# Nanobody mutations against a DUF779 domain-containing protein from Ideonella

Target sequence: MTDVPRVVATEAARALLARLRAKHGEILIYQSHGCCDGSTPMAFKPTELNLGKDDLRYGEIDGTPLWMGRTQVDYTIGTQLILDVGQGSLGTFSLEDGEGQHFKTTSRAWTDQEFAWLRANPLE

Starting nanobody (numbered sequentially along the chain): QVQLVETGGGLVQPGGSLRLSCTASGFISSNDVMTWYRQAPGKQRELVAVILGAGSVTNYTDSVRGRFTISRDNTKNMVYLQMNSLKPEDTAVYYCNVLGNESWGQGTQVTVSS

A model of the two together, with the target as the first chain:
């Protein structure tokens, strides 16, 4: 009945995104992978990126798009991606480095009803 | 933890070029964040370049932007740093790594001197 979002965010993550938009204007999130413990979402200005055919717009949070490499979609699509915030910078040139914070993700398994909806409404 | 091996350093004159290579001993996903750092004597290790995704996103510290290019070859488990228009202030030991990895290689020395 209600659309099933592939990516959502905690209030802390939404607040950090709002601060970044206020400081930097238009931004996006690029979902990357770190060694050993999983994903490393990072915020950039669109002018800092060379997105192409191998990148996919996976979703959005409050108008901020989240992108990932097309090959990463298979590892991510089985769960709902939940954007959250950790304290401390990861030192990665991302915009949130300047805030002394970093993004992180957690995940939630789909219900059967959600999965049925997602199968009927695939990414492009 | 992944073990990294850096190669390609050497002595070069100002304005010269070098290409550094980084080989990982373990599995590296095409989606892992790969980095290059450098450390000059008596200074802290500093981030130089980063490559994200399958190579679609790169970024650099300001002092090397336009002169250095990071790239990767996921079929060979290799990461490269092409360094052009080298300056004496680029002199350092260069290290590659994967974000989140706590092990460091020996690094490779780059010396830019006339």
């Amino acid at each position: 009945m209600t659309d099933v979002p592939r990516v959502v965010a905690t209030e802390a993550a939404r607040a950090l995104l709002a601060r970044l938009r206020a400081k930097h204007g238009e931004i996006l999130i690029y979902q990357s992978h770190g060694c050993c413990d999983g994903s490393t979402p990072m915020a950039f200005k669109p002018t800092e990126l060379n997105l192409g055919k191998d990148d996919l717009r996976y979703g959005e949070i409050d108008g901020t798009p989240l992108w990932m490499g097309r090959t990463q979609v298979d590892y991510t699509i089985g769960t709902q991606l939940i954007l959250d915030v950790g304290q401390g910078s990861l030192g990665t040139f991302s915009l949130e480095d300047g805030e002394g914070q970093h993004f992180k993700t957690t995940s939630r398994a789909w219900t059967d009803q959600e999965f049925a909806w997602l199968r009927a409404n695939p990414l492009e | 933890q992944v073990q990294l091996v850096e190669t390609g350093g050497g002595l070069v004159q100002p304005g010269g070029s070098l290409r550094l290579s980084c080989t990982a001993s373990g599995f590296i996903s095409s989606n892992d964040v790969m980095t290059w750092y450098r450390q000059a004597p008596g200074k802290q290790r500093e981030l130089v370049a980063v490559i994200l995704g399958a190579g679609s996103v790169t970024n650099y510290t300001d002092s090397v932007r336009g002169r250095f290019t990071i790239s990767r070859d996921n079929t060979k488990n290799m990461v490269y740093l092409q360094m052009n228009s080298l300056k004496p202030e680029d002199t350092a030991v260069y290290y590659c790594n994967v974000l989140g990895n706590e092990s460091w290689g020996q690094g490779t020395q780059v010396t830019v001197s006339s």

All structures and effects on binding here came from computer predictions, and none was measured.

## 1. N31->R and N101->D

The mutant with N31->R in CDR1 and N101->D in CDR3 ranked lower than the starting nanobody. Neither design could be placed reliably on the target, so contacts could not explain what the added charges did.

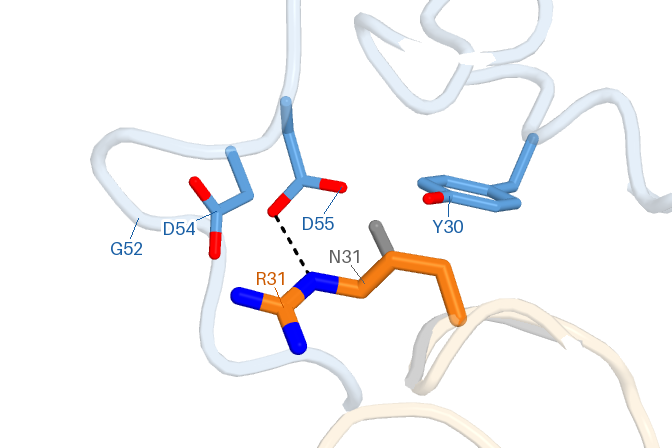
N31->R near target Y30, D54 and D55, with the old binder laid onto the new pose, the old side chain gray, the new one orange and target residues blue. Throughout, dashed lines are the polar contacts of just the one model drawn; the text counts only contacts that most of the models share.

## 2. V50->F and L52->R

Pairing V50->F with L52->R in CDR2 was predicted to weaken binding. Aliphatic side chains gave way to a ring and a positive charge, but the binding mode remained uncertain and neither could be singled out.

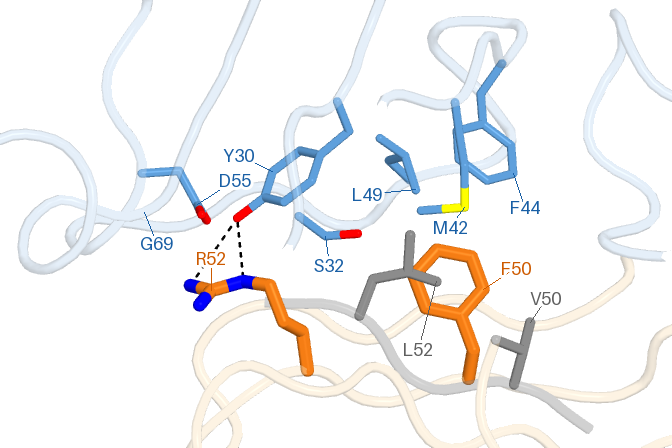
V50->F and L52->R with target Y30, M42, F44 and L49.

## 3. N31->I

N31->I ranked lower than the start. A hydrophobic side chain at this CDR1 position produced no trustworthy complex, leaving the cause unclear.

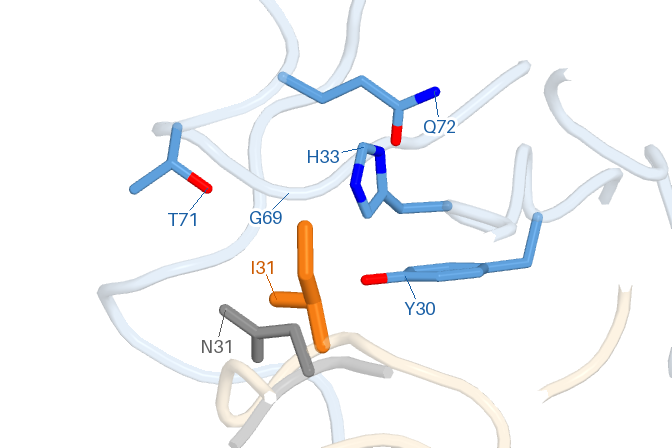
N31->I near target H33, T71 and Q72, with the old binder laid onto the new pose.

## 4. D32->T and V33->T

With D32->T and V33->T in CDR1, the nanobody was predicted to bind better, and this mutant became the running best. A defined pose emerged. Binder T33 hydrogen-bonded to target S32, paired backbones with H33 and rested against M42, while binder T32 only grazed target S32 and H33.

Threonine keeps valine's branched shape and adds a hydroxyl, which plausibly suited a polar loop beside a methionine. Removing the charge of binder D32 may also have helped.

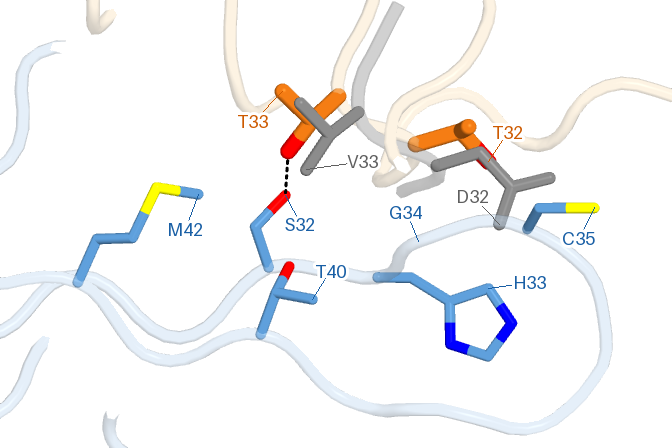
D32->T and V33->T with target S32, H33, T40 and M42.

## 5. S56->L and L99->Q

S56->L in CDR2 together with L99->Q in CDR3 ranked below the running best, and the pose became unreliable. Binder S56 had hydrogen-bonded to target D55 and the N50 backbone. Binder L99 had paired backbones with target C35 and lain against T40 and T92. Losing either the hydroxyl or the hydrophobic leucine could have been responsible.

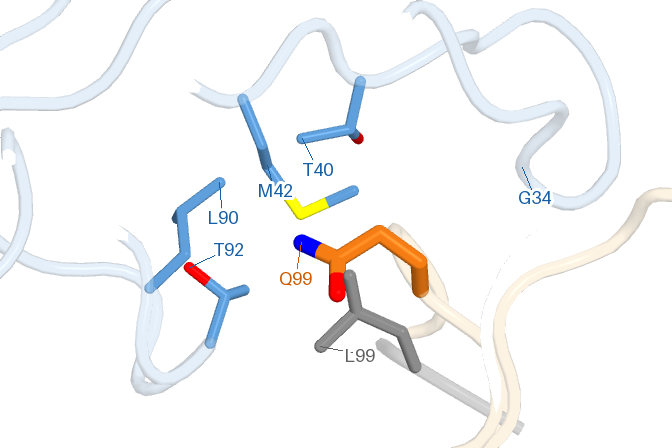
L99->Q with target T40, M42, L90 and T92.

## 6. G53->S and N59->R

The CDR2 mutant carrying G53->S and N59->R was predicted to bind more weakly. Binder G53 had sat at the margin of target Y30 and S32, and N59 had hydrogen-bonded to target E48 and touched F93. Arginine might seem a natural partner for E48, but no dependable pose remained to show a salt bridge or separate the mutations.

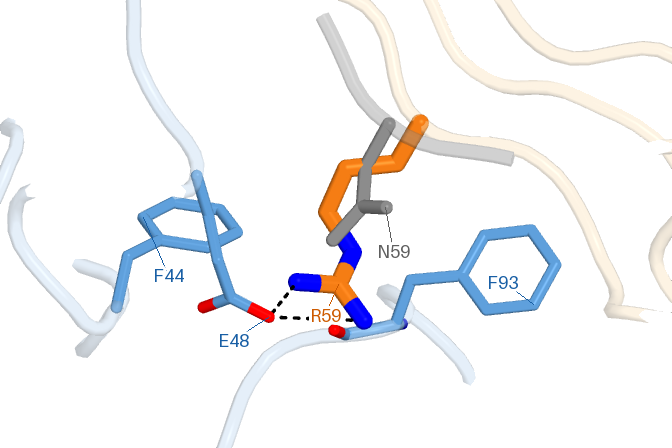
N59->R with target F44, E48 and F93.

## 7. T58->F

T58->F in CDR2 left the ranking about unchanged and was not kept. Threonine had brushed target E48, and phenylalanine merely brushed N50, suggesting that this position offered a ring little to bury itself against.

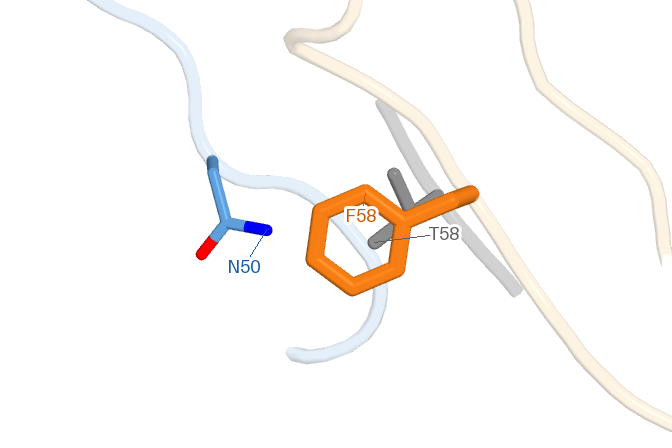
T58->F with target N50.

## 8. N31->D and N59->M

Combining N31->D in CDR1 with N59->M in CDR2 was predicted to tighten binding, making a new running best. Binder D31 retained the asparagine's hydrogen bonds with target S32, H33 and T71 and its contact with Q72, and now also leaned on H33. Binder M59 gave up the hydrogen bond to target E48 but lay across F44, E48 and F93.

A flexible, nonpolar methionine plausibly suited those phenylalanines, although neither mutation was tested alone. Elsewhere, binder Y37, V98 and L99 gained contacts, while S56 lost its bonds to target N50 and D55.

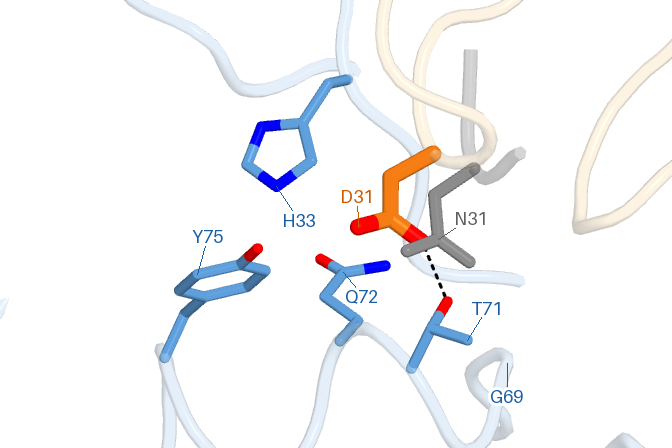
N31->D with target H33, T71, Q72 and Y75.

## 9. S30->Y and T33->S

S30->Y with T33->S, both in CDR1, ranked lower. The tyrosine made fuller contact with target T71 than serine had. Binder S33 kept the hydrogen bonds to target S32 and H33 but no longer reached M42, consistent with losing threonine's methyl group. Binder D31 also lost its backbone bonds to the target loop and its contact with Q72, a disturbance either mutation could have caused.

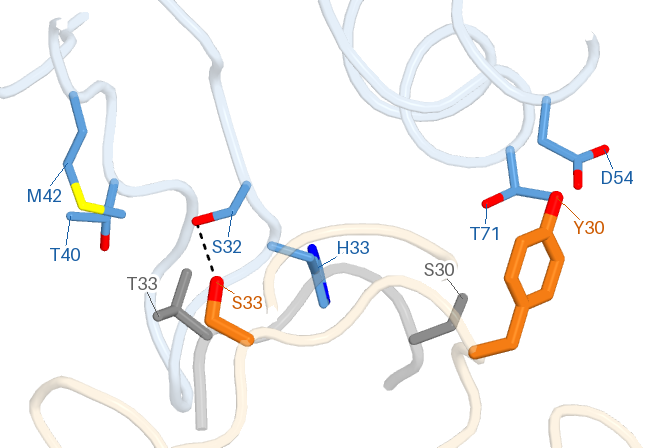
S30->Y and T33->S with target S32, H33, M42 and T71.

## 10. L52->Y

L52->Y in CDR2 was predicted to bind much worse. Like leucine, tyrosine sat against the target's strand residues Y30, M42 and F44, and it added a hydrogen bond to T92. Binder T33, however, lost contact with M42. The new bond may not have repaid the cost of fitting a polar tip into this hydrophobic patch.

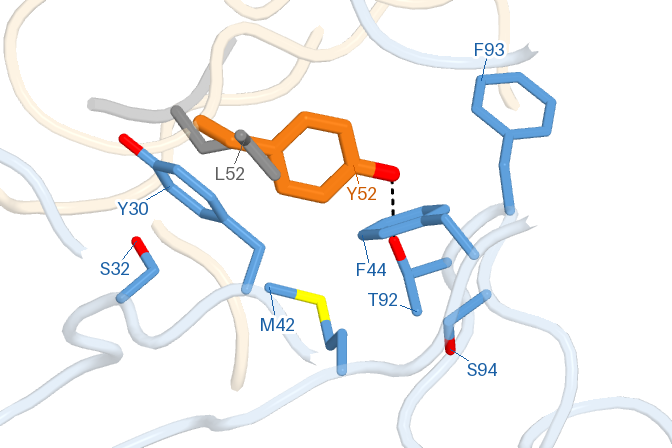
L52->Y with target Y30, M42, F44 and T92.

## 11. L52->F

L52->F ranked about level with the running best, so leucine stayed. The ring covered target Y30, M42 and F44 and reached L49, while binder T33 lost M42 and binder V57 lost L49. Since phenylalanine also displaced the T33 contact, tyrosine's large penalty more likely came from its hydroxyl than from its ring.

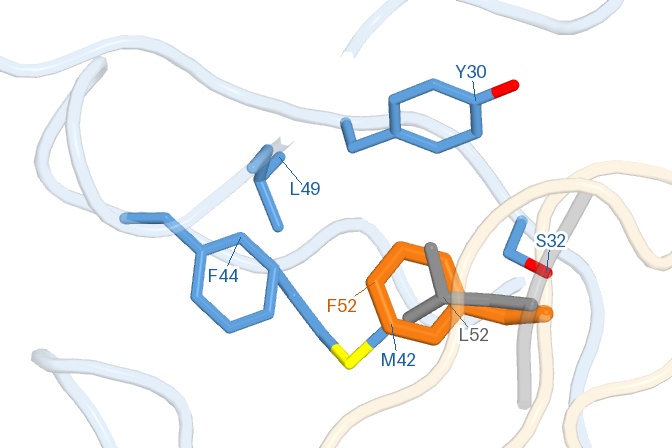
L52->F with target Y30, M42, F44 and L49.

## 12. G100->Y

G100->Y in CDR3 was predicted to bind far more tightly and was carried forward as the running best. Glycine had scarcely reached target C35 and L90. Tyrosine nestled against G38, T40 and L90 and hydrogen-bonded to the S39 backbone, apparently filling unused space between target loops with both a broad ring and a polar anchor.

Binder T33 and L52 also gained contacts with target S32, and S56 bonded to target Y30, while binder D31, Y37 and L99 each gave up some contact.

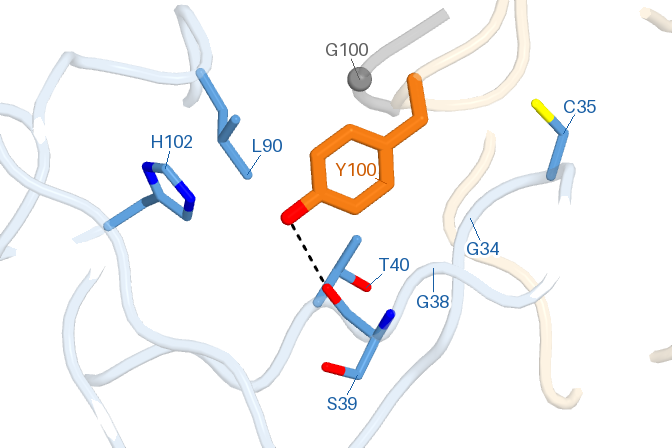
G100->Y with target G38, S39, T40 and L90.

## 13. L52->F and L99->R

The mutant combining L52->F and L99->R ranked far lower, and its placement became uncertain. Binder L52 had covered target Y30, S32, M42 and F44, and L99 had lain against target T40 and L90 while pairing backbones with C35. Because L52->F alone had been neutral, the charged arginine was the likelier cause, though that earlier test lacked Y100.

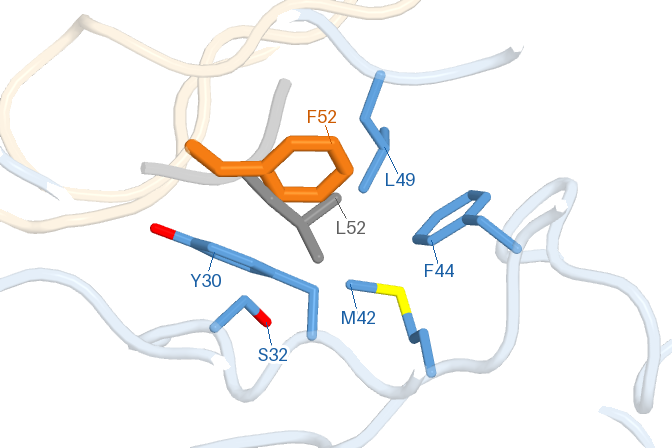
L52->F with target Y30, S32, M42 and F44.

## 14. L52->I and G55->H

Predicted binding fell sharply with L52->I and G55->H in CDR2. Isoleucine held on to target Y30, M42 and F44 but lost S32, and histidine only skimmed target N50, as glycine had. These small contact changes did not explain so large a drop. Isoleucine's branching or the loss of glycine's backbone freedom may have strained the loop.

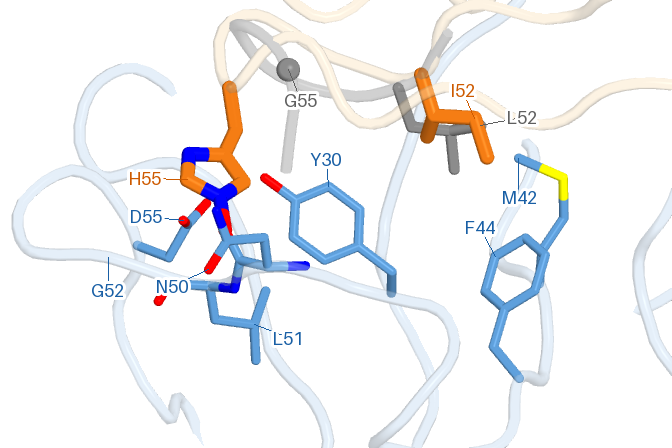
L52->I and G55->H with target Y30, M42, F44 and N50.

## 15. V57->W and N101->T

V57->W in CDR2 plus N101->T in CDR3 was predicted to bind much more weakly. Binder V57 had fitted against target F44 and L49, and N101 against target C35, but the mutant had no well-defined pose. Tryptophan may have been too bulky, though the threonine could also have contributed.

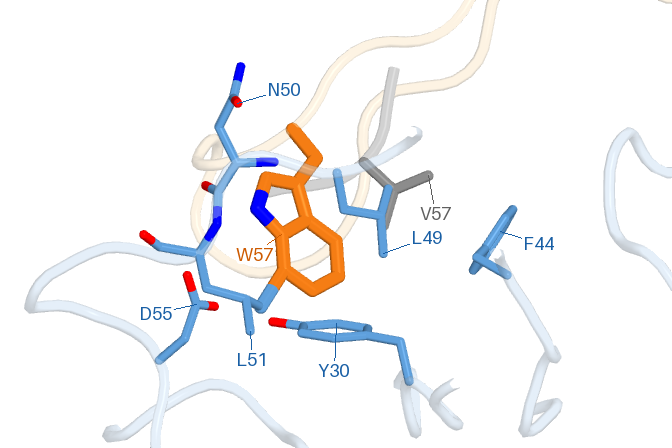
V57->W with target Y30, F44 and L49.

## 16. N101->F

On its own, N101->F ranked far below the running best. Asparagine had touched target C35, whereas phenylalanine found no consistent partner. Binder Y100 reached target T92 and T33 gained a bond to the H33 backbone, but T33 lost M42 and its backbone bond to S32, and D31 lost target Q72. The ring seemed to shift the interface without contributing to it.

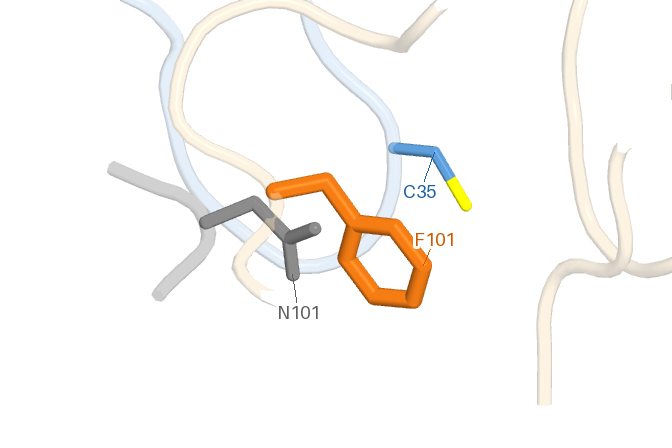
N101->F with target C35.

## 17. S56->Y

The S56->Y mutant was predicted to bind far worse. In the running best, this CDR2 serine hydrogen-bonded to target Y30 and D55 and paired backbones with N50. Tyrosine lost all of these and instead lay against target D54. Binder V57 also lost target F44, while M59 picked up L49. The site appeared to need a hydroxyl close to the backbone, which neither tyrosine nor the earlier leucine supplied.

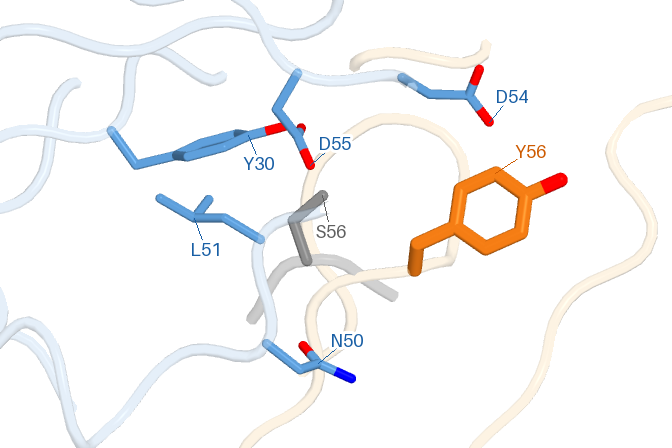
S56->Y with target Y30, N50, D54 and D55.

## 18. T33->I and Y100->F

T33->I and Y100->F together ranked much lower. Binder I33 kept the backbone pairing with target H33 and the M42 contact, but lost the hydrogen bonds to S32 and T40. Binder F100 stayed against target G38, T40 and L90 and added G34, but could not bond to the S39 backbone. Binder D31 and L52 lost contacts too. The missing hydroxyls probably mattered, though their separate costs were unknown.

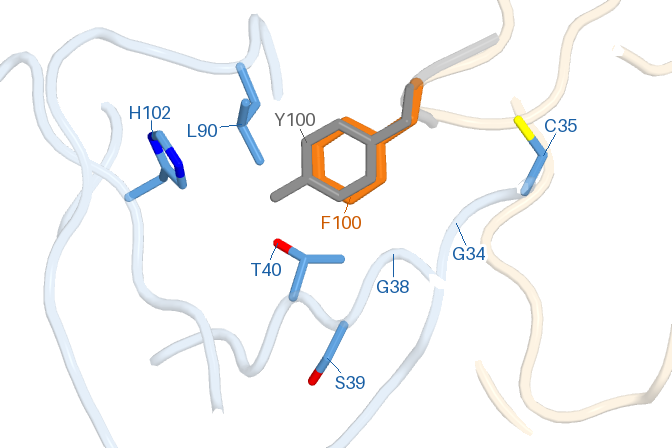
Y100->F with target G38, S39, T40 and L90.

## 19. V57->F

V57->F in CDR2 was predicted to bind more weakly. Valine had touched target F44 and L49, whereas the ring left F44 and spread over Y30, L49, N50 and L51. Meanwhile, binder D31 lost its bond to target Y75, and both T33 and L52 lost contacts with target S32. The larger side chain apparently gained surface at the expense of the fit elsewhere.

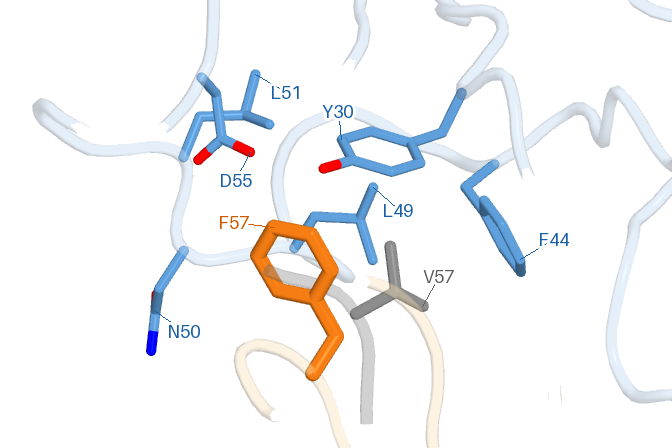
V57->F with target Y30, F44, L49, N50 and L51.

## The best design and what the target wants

The best design was mutant 12, carrying N31->D, D32->T, V33->T, N59->M and G100->Y. It ranked far above the start and had a confidently modelled interface.

Final sequence: QVQLVETGGGLVQPGGSLRLSCTASGFISSDTTMTWYRQAPGKQRELVAVILGAGSVTMYTDSVRGRFTISRDNTKNMVYLQMNSLKPEDTAVYYCNVLYNESWGQGTQVTVSS

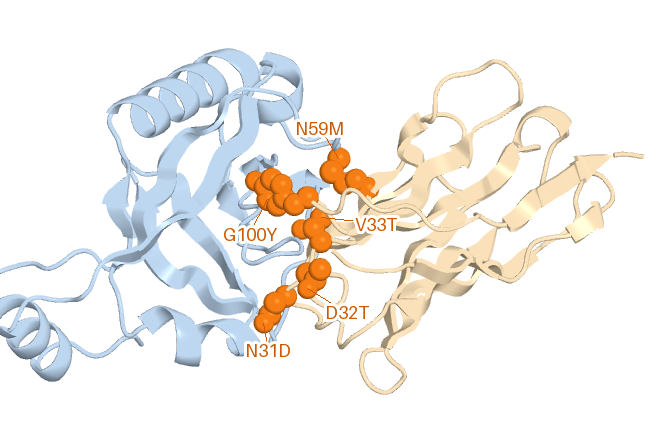
The final complex, with the target pale blue, the binder pale orange and side chains that differ from the start as orange spheres.

Along the target loop from S32 to T40, the predictions favored backbone pairing supported by well-placed polar groups. Binder D31 bonded to this loop and to helical T71 and Y75, while T33 offered a hydroxyl to the loop and nonpolar contact to M42. In CDR3, L99 paired with target C35, flanked by V98 and N101. Y100, the only mutation to give a large predicted gain by itself, supplied a ring against target G38, T40 and L90 and a bond to the S39 backbone.

Over target Y30, M42, F44, L49 and F93, the predictions favored moderately sized hydrophobic side chains: leucine at binder position 52 (phenylalanine was tolerated when tested alone), valine at 57 and methionine at 59. Binder L47, V50 and T61 also touched F93. At position 56, a small serine bridged target Y30 and D55.

The predictions argued against tyrosine at binder positions 52 and 56 and phenylalanine at 57 and 101. Less certainly, since these came in paired mutations, they also disfavored polar or charged replacements for L99 and removing the hydroxyls of T33 and Y100.